# Fitting an antibody to a charged helical surface

A surface that mixes acids, bases and exposed hydrophobic side chains poses a chemical problem: a binder must cover the greasy parts while finding partners for the polar groups it takes out of water. Here that surface belongs to a DUF6869 domain-containing protein from Planctomycetia, and the binder is an antibody Fv.

Target sequence: MNFTSQPEDQWRFILAAVAQAASDAELTHIAGGPVEHLLGHHRASRIDHVELNAAANPKFARMLSSVCKHMMSDDVWARVQALQARSDGSPAAEASR

Starting design: VH: EVQLQQSGAELVKAGASVKLSCPASGLSATTSINHWVKQRPEQGLEWIGRIIPGTGNTKFDPKFQGKATITADTSSNTAYLQLSSLTSEDTAVYYCARMDLYETMYWGQGTTLTVSS VL: DIQMTQSSSSFSVSLGDRVTITCKATEDLYGYVAWYQQKPGSAPRLLISGASTLQTGVPSRFSGSGSGKDYTLSITSLQTEDVATYYCQQYDDLPWTFGGGTKLEIK

A model of the two together, with the target as the first chain:
């Protein structure tokens, strides 16, 4: 995937890919690829829109459960972990917890 | 069609509080983030803060911490900005804005607040 | 916080001119830039988002470009209705921050 495209194109690609995904394996690829890239290379305002979509779309929330900390700030990662914990009703797989 | 129709102009005495409203239509209350922006006469634009629906998570520019309160009512699809302990520095036009799931941005027409002594 | 600087506060322009307004950020923005037009007594009108995406209903003589810290708004054939103040904005991070504005005046 080419991440040098405009940010609105990258975000719309993520949304379309989640909508089209037919399996958890595809969702895991979206999480580990473009979503981790977005959250690792862009500022904290991107996580607001991840939060909004996770609340609005259970499939997006399911994809988010596969996101790992990669290049993210501690603040962004903490917000991701909080979202992962809400989506499955139990604590997300936090490091060492 | 998306419309953010902000409440009408306010004239309020210094030291009082005011609550401005931003009802919206054409957007879902649960799938958009509410932002507020201030513009003093003949001056630039300053971000005040935002509220994320559902959890009610807020964030403010430090300059407005303690001055501004942002709330939202999802049943009426309305965001609110409350300003306390008004001074002449609060005389401004206040804009609401919404960003939807796709990061599309929509602006209200503004509410003029005049603070009199 | 990310600061946005518009170096010129005003331009004297003639109808038909090509006008370029530049905005510089203190940090890389990755294209999370919007441009607004504001006329006296009116709300800001969003012209461009994502550095280069023209908004619906905005004339094609407007365009945006840039990357990193440097972004521009261009008007290729200035019309009378384009006399206004123009603001850039970053929305890569919170707080949102805006440039100081550039006012176009017909000479």
């Amino acid at each position: 995937m080419n991440f040098t495209s405009q940010p609105e194109d990258q975000w719309r690609f993520i949304l379309a890919a989640v909508a089209q995904a037919a399996s958890d394996a595809e969702l895991t690829h979206i999480a580990g690829g473009p979503v981790e890239h977005l959250l690792g290379h862009h500022r904290a305002s991107r996580i607001d829109h991840v939060e909004l979509n996770a609340a609005a779309n259970p499939k997006f929330a399911r994809m988010l459960s596969s996101v790992c900390k990669h290049m993210m700030s501690d603040d962004v990662w903490a917000r991701v972990q909080a979202l992962q914990a809400r989506s499955d009703g139990s604590p997300a797989a936090e490091a060492s917890r | 069609e998306v419309q953010l129709q902000q409440s009408g102009a306010e004239l309020v005495k210094a030291g009082a509080s005011v609550k401005l409203s931003c009802p919206a239509s054409g957007l879902s209350a649960t799938t958009s983030i509410n932002h507020w922006v201030k513009q003093r006469p003949e001056q630039g634009l300053e971000w005040i803060g935002r509220i994320i629906p559902g959890t009610g998570n807020t964030k403010f520019d430090p300059k407005f911490q303690g001055k501004a309160t942002i709330t939202a009512d999802t049943s009426s699809n309305t965001a609110y900005l409350q300003l306390s302990s008004l001074t002449s520095e609060d005389t401004a036009v206040y804009y609401c804005a919404r960003m939807d799931l796709y990061e599309t941005m929509y602006w209200g027409q503004g509410t003029t607040l005049t603070v009199s002594s | 916080d990310i600061q946005m600087t518009q170096s010129s506060s005003s331009f004297s322009v003639s109808l038909g001119d090509r006008v370029t307004i530049t905005c510089k950020a203190t940090e890389d923005l990755y294209g999370y830039v919007a441009w607004y037009q504001q006329k006296p007594g009116s709300a800001p009108r969003l012209l461009i988002s994502g550095a280069s995406t023209l908004q619906t209903g905005v004339p094609s003589r407007f365009s945006g470009s840039g990357s990193g810290k440097d972004y521009t708004l261009s008007i290729t054939s200035l019309q009378t209705e384009d006399v206004a103040t123009y603001y850039c904005q970053q929305y890569d991070d919170l707080p949102w921050t805006f440039g100081g504005g550039t006012k176009l005046e017909i000479k």

All structures and binding outcomes here are predictions, untested by experiment. Binder residues are marked VH or VL, and unmarked residues belong to the target. Numbering is sequential along each chain and follows no antibody scheme. Each candidate is made from, and compared with, the best design so far, called the reference.

## The histidine loop and the leucine patch

Problem: Is VL Y30R a gain or a loss for binding?

Solution: A predicted gain, and this candidate becomes the reference. The tyrosine in CDR-L1 rests against H42 in a target loop. Arginine keeps that contact and adds a hydrogen bond to the loop, so its long reach and hydrogen-donating tip plausibly help, although several VH contacts also shift.

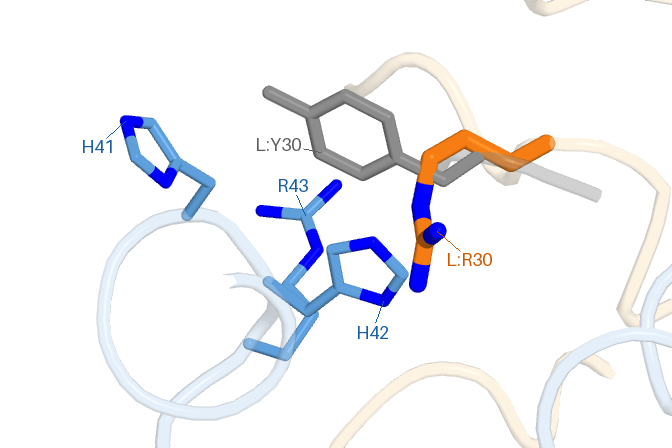
VL Y30R beside H41, H42 and R43, with the old side chain gray, the new one orange and target residues blue. Dashes in these pictures mark polar contacts in a single prediction; the text counts only contacts that most of the models share.

Problem: What is the net effect of VH I33V?

Solution: A net loss in predicted binding, so the reference stands. Isoleucine in CDR-H1 spans D48 and L52, a helical turn apart. Valine, one carbon smaller, reaches only L52 and probably leaves this helix less well covered.

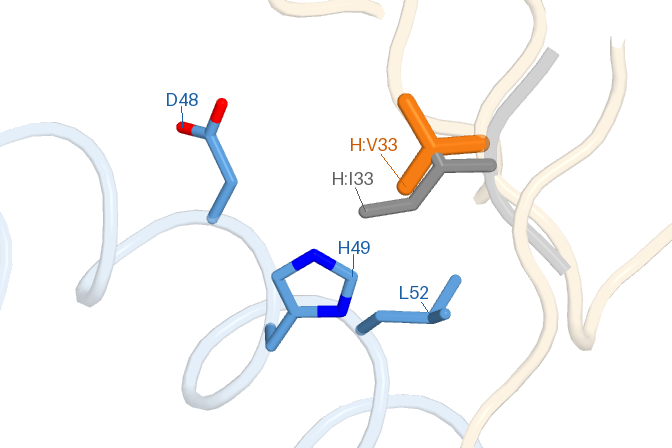
VH I33V beside D48, H49 and L52.

Problem: Does VH L101Y make a better, worse or equivalent binder?

Solution: A better binder in the model, and the change is kept. Both residues hydrogen-bond to W11 through the CDR-H3 backbone, but leucine lies against L52 and N53, whereas tyrosine meets L15. The broad ring may suit that hydrophobic spot, though the exchange of contacts does not clearly explain the gain.

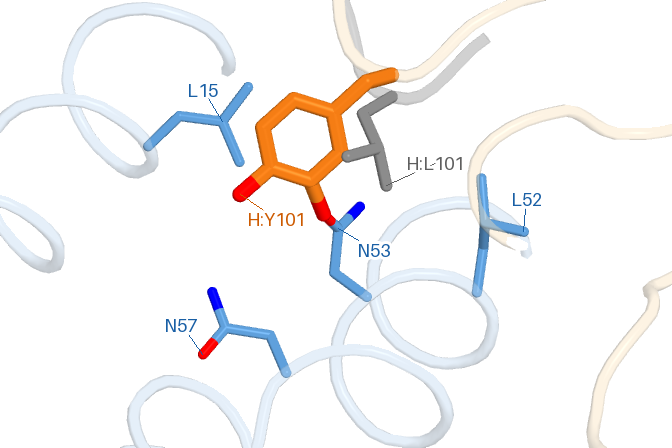
VH L101Y with target residues L15, L52 and N53.

## The VL loops

Problem: How does VL D93I affect recognition of the target?

Solution: Recognition is predicted to suffer, and the change is dropped. The CDR-L3 aspartate touches R43 and hydrogen-bonds to both the backbone and side chain of S45. Isoleucine only grazes these residues, and its hydrocarbon side chain cannot replace the bonds, which likely explains the loss.

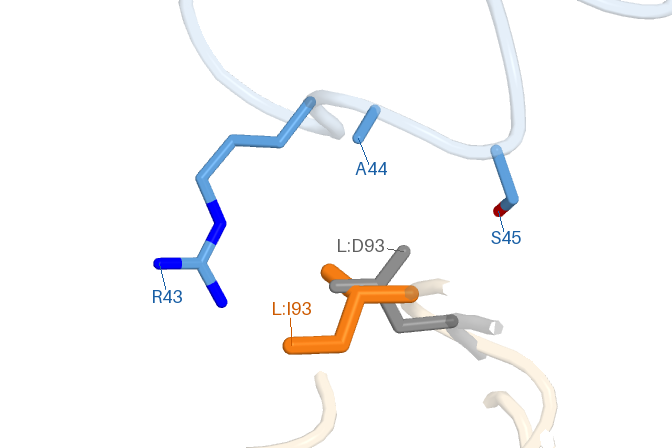
VL D93I beside R43, A44 and S45.

Problem: Which way does affinity move with VL G50Q?

Solution: Downward, by prediction, so glycine stays. In the reference this CDR-L2 position just brushes Q6, P7 and E8. Glutamine presses against E8 and hydrogen-bonds to it, but VL T53 loses its bond to Q6 and VH Y101 moves from L15 to L52. Making room for a side chain here may cost more than its new bond repays.

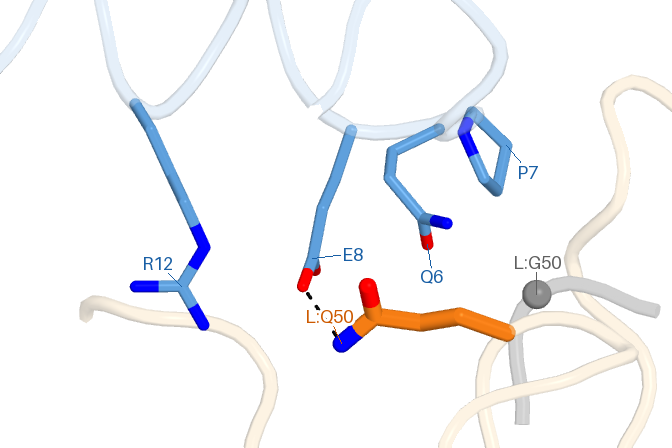
VL G50Q with Q6, P7, E8 and R12.

Problem: In brief, what is the effect of VL R30Y on binding?

Solution: Strongly negative in the prediction, and arginine stays. Tyrosine still lies against H42 but lacks the bond that arginine makes to the backbone of H41. Bonds to Q6, S45 and H49 disappear elsewhere, which may add to the damage.

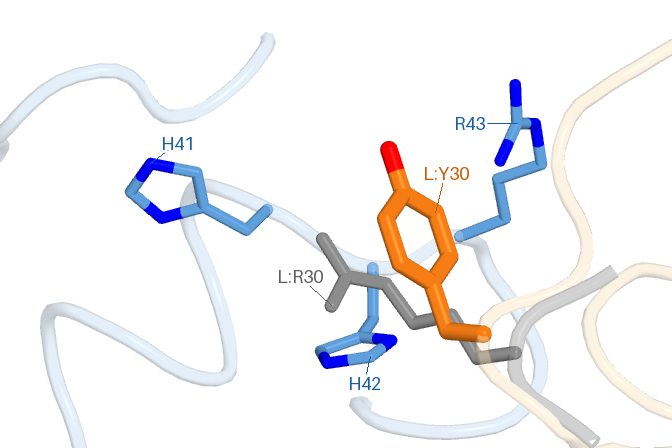
VL R30Y beside H41, H42 and R43.

Problem: Would you call VL D92E a gain or a loss?

Solution: A computed loss, leaving the reference as it is. The CDR-L3 aspartate forms a salt bridge with R43, while its backbone bonds to S45 and R46. Glutamate gains a hydrogen bond to H42 but gives up the salt bridge and the bond to R46. Since the charge is the same, the extra length probably misplaces the acid.

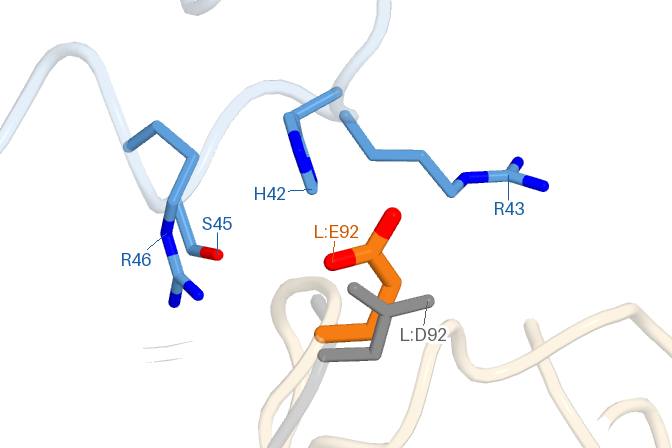
VL D92E with H42, R43, S45 and R46.

## Around the target's arginines

Problem: What is the net effect of giving the reference VH E103Y?

Solution: A net gain in predicted binding, and this becomes the reference. The CDR-H3 glutamate pairs with R46 but also sits near the like charge of E8. Tyrosine preserves the packing against E8, W11 and H49 and hydrogen-bonds to R46, which now forms a salt bridge with VL D92. The likely benefit is that repulsion goes while R46 still has partners.

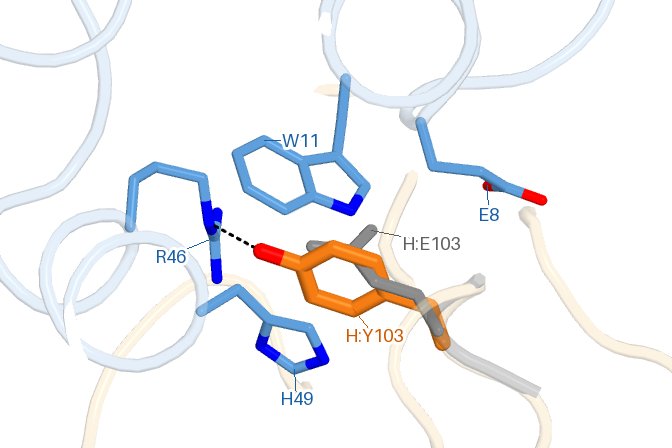
VH E103Y among E8, W11, R46 and H49.

Problem: On this reference, does VL R30Y make a better, worse or equivalent binder?

Solution: A worse binder, as modelled, so arginine again stays. Tyrosine gives up both the bond to the H41 backbone and the contact with H42, and merely skims P7. The preference for arginine thus survives the changes in CDR-H3.

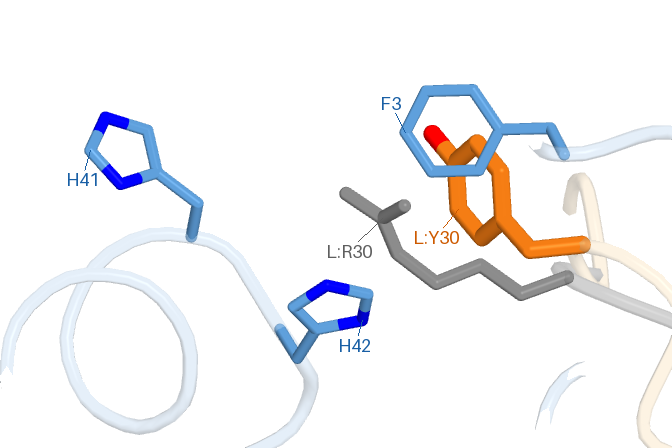
VL R30Y with F3, H41 and H42.

Problem: What does VL D28Y do to recognition?

Solution: Predicted recognition looks essentially the same, and the change is not adopted. This CDR-L1 position bonds to R43 through its backbone, which either residue can supply. The salt bridge between VL D92 and R46 disappears without an evident net cost.

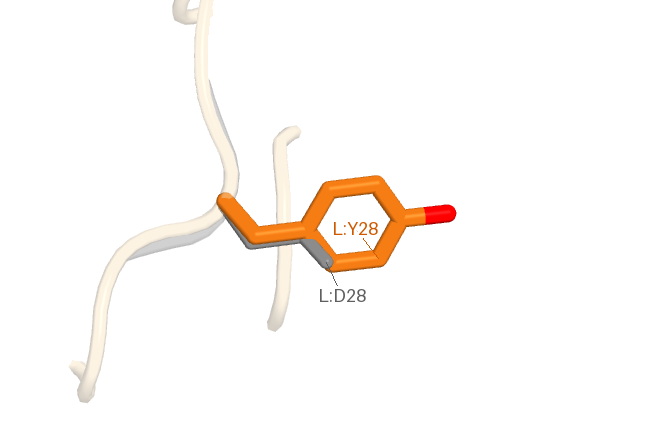
A close-up of VL D28Y, with no target residue near enough to draw.

Problem: In which direction does VL D92Q move affinity?

Solution: Downward in the model, and aspartate is retained. Glutamine keeps the backbone bonds and still touches R43, but being neutral it forfeits the salt bridges to R43 and R46. VL D93 picks up a bridge to R43, apparently without making up the difference. Together with the glutamate candidate, this suggests that VL position 92 needs both negative charge and short reach.

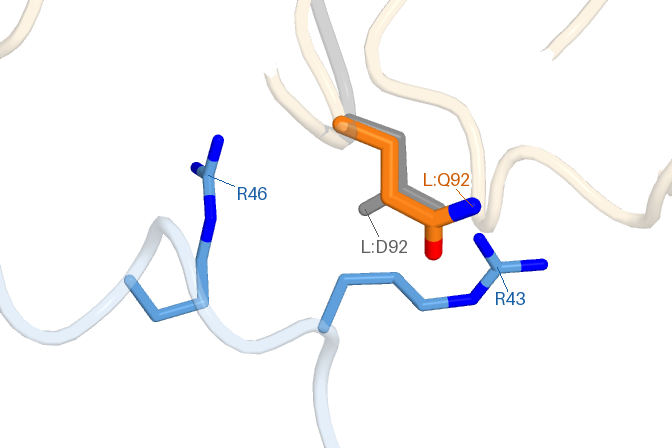
VL D92Q beside R43 and R46.

Problem: What is the effect of VL E27Q on binding?

Solution: Neutral, by prediction, so the reference keeps glutamate. A salt bridge from CDR-L1 to R43 becomes a hydrogen bond. A polar partner seems sufficient here, perhaps because VL D92 already offers R43 a countercharge.

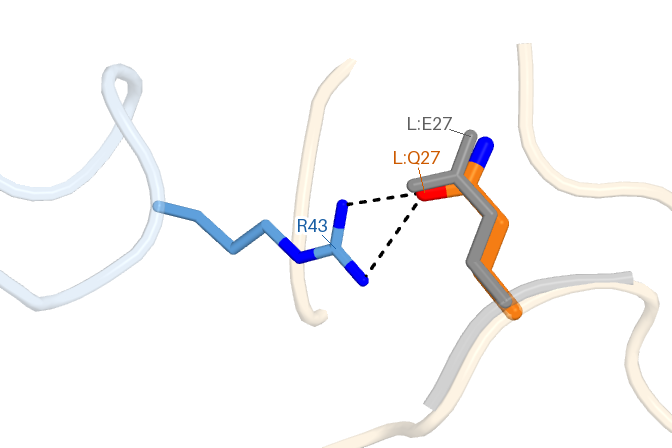
VL E27Q beside R43.

## CDR-H2 and the central CDR3 loops

Problem: Is VH T55G a gain or a loss for binding?

Solution: A predicted loss, and threonine stays. In CDR-H2 it both touches E51 and hydrogen-bonds to it, a natural role for a small hydroxyl side chain beside an acid. Glycine makes no lasting contact, and nearby VH N57 also stops packing against E51, so the loop probably holds this helix less firmly.

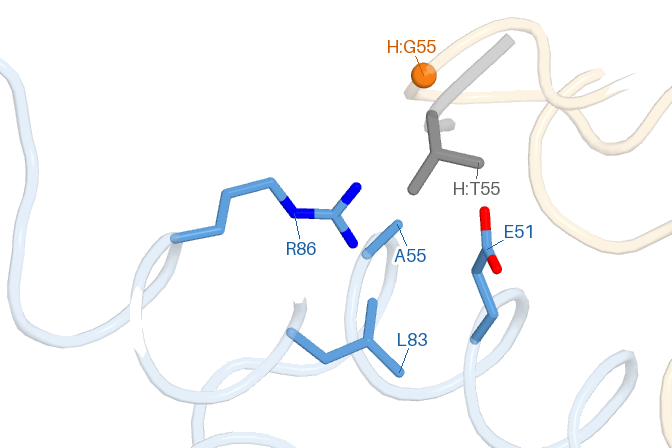
VH T55G with E51, A55, L83 and R86.

Problem: What is the net result of VL Y91G?

Solution: A large net loss in computed binding, and the candidate is set aside. Direct contacts do not explain it: this CDR-L3 tyrosine hardly reaches R46, and glycine even adds a backbone bond there. However, VH Y103 loses its hydrogen bond to R46, VL D92 its salt bridge to R46, and VH Y102 its packing against R12. The ring may brace the neighboring loops.

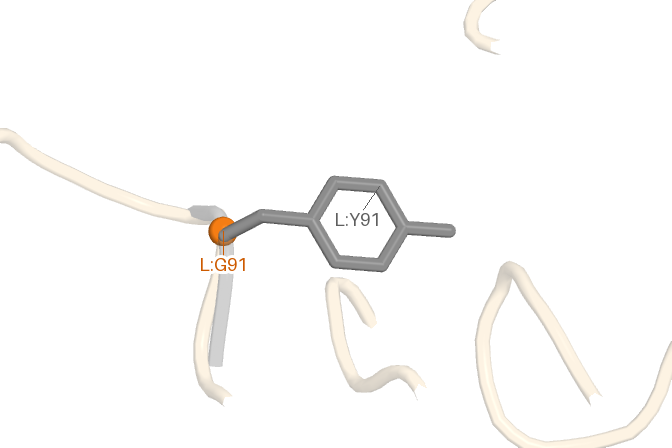
A close-up of VL Y91G, with no target residue near enough to draw.

Problem: Is the VH I52M candidate better, worse or equivalent?

Solution: A far worse binder in the prediction, so isoleucine remains. It nestles against D48, E51 and L52, whereas methionine misses L52. Its CDR-H2 neighbors VH T55 and VH N57 also lose contacts with E51. A compact, branched side chain may seat the loop in a way that flexible methionine cannot.

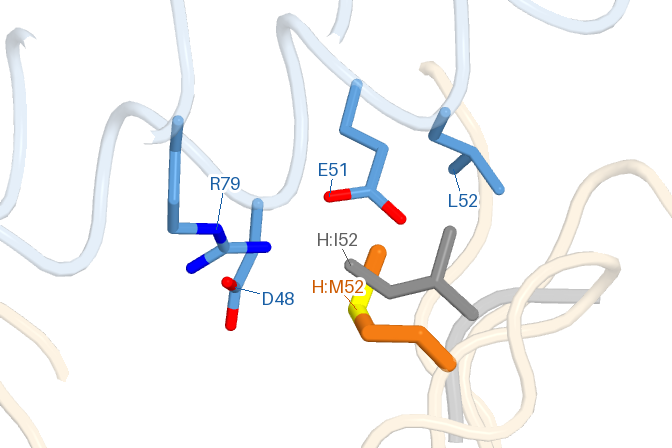
VH I52M with D48, E51, L52 and R79.

Problem: How does recognition respond to VH D100E?

Solution: It is predicted to suffer badly, and the change is discarded. Aspartate bonds to H49 through its own backbone, while glutamate holds no stable contact. VH Y102 also comes away from L15, and VH Y103 from W11, suggesting that the longer side chain disturbs the shape of CDR-H3.

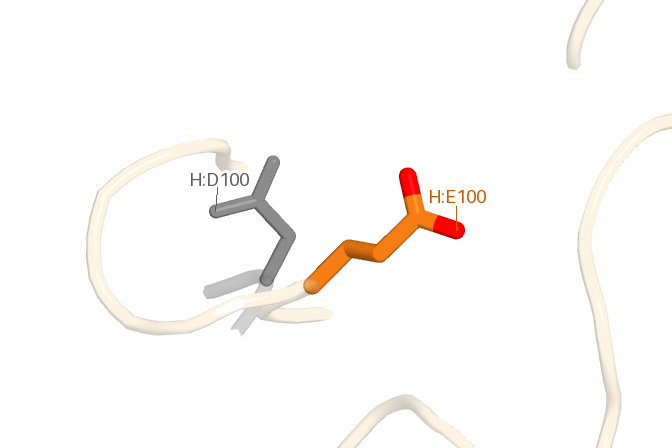
A close-up of VH D100E, with no target residue near enough to draw.

Problem: Where does affinity go with VH D100N?

Solution: Predicted affinity stays about where it is, and the reference is unchanged. Asparagine is close to aspartate in size and preserves the backbone bond to H49. Set beside the glutamate result, this implies that length matters more than charge here.

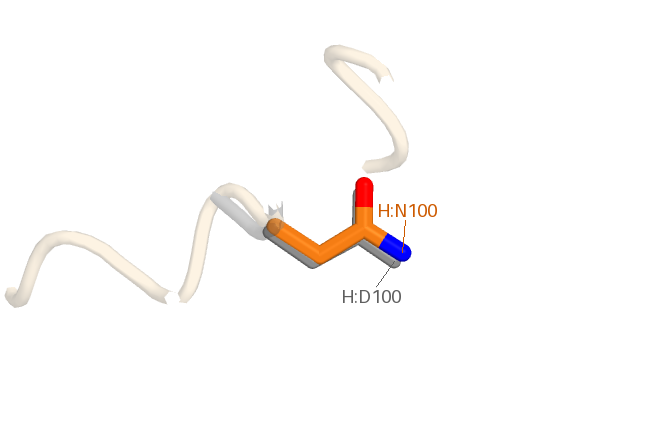
A close-up of VH D100N, with no target residue near enough to draw.

## The whole interface

The best design carries VL Y30R together with VH L101Y/E103Y. It is predicted to bind far better than the starting design, and its interface is modelled with confidence.

Final design: VH: EVQLQQSGAELVKAGASVKLSCPASGLSATTSINHWVKQRPEQGLEWIGRIIPGTGNTKFDPKFQGKATITADTSSNTAYLQLSSLTSEDTAVYYCARMDYYYTMYWGQGTTLTVSS VL: DIQMTQSSSSFSVSLGDRVTITCKATEDLRGYVAWYQQKPGSAPRLLISGASTLQTGVPSRFSGSGSGKDYTLSITSLQTEDVATYYCQQYDDLPWTFGGGTKLEIK

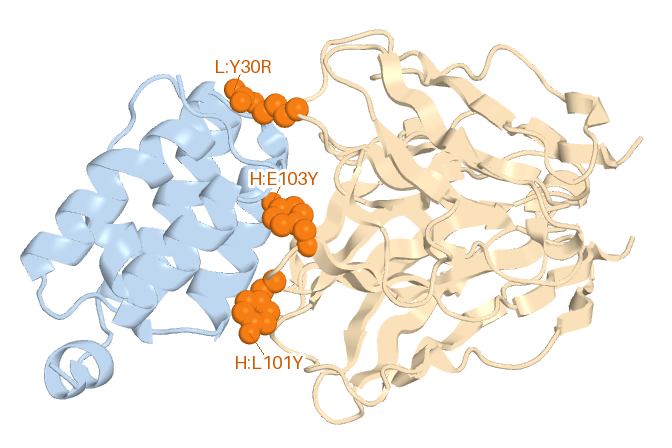
The final complex, with the target pale blue, the binder pale orange and side chains that differ from the start as orange spheres.

Along the target's stretch from H41 to R46, the predictions favor well-placed polar groups: arginine at VL 30 for the H41 backbone, aspartate at VL 92 for the arginines, and aspartate at VL 93 for S45. In CDR-H3 they favor tyrosine at VH 101 against L15 and at VH 103 against W11 and H49, where it also avoids placing an acid beside E8. The helix bearing D48, E51 and L52 is best served by isoleucines at VH 33 and VH 52 and a hydrogen-bonding threonine at VH 55.

The predictions also favor residues that seem to maintain the binder's fit: tyrosine at VL 91, glycine at VL 50, and aspartate or asparagine at VH 100. VL 27 and VL 28 each tolerate the neutral replacement tried. The changes to avoid are lengthening the acids at VL 92 or VH 100, neutralizing VL 92, making VL 93 hydrophobic, crowding VL 50, and stripping the side chain from VH 55 or VL 91.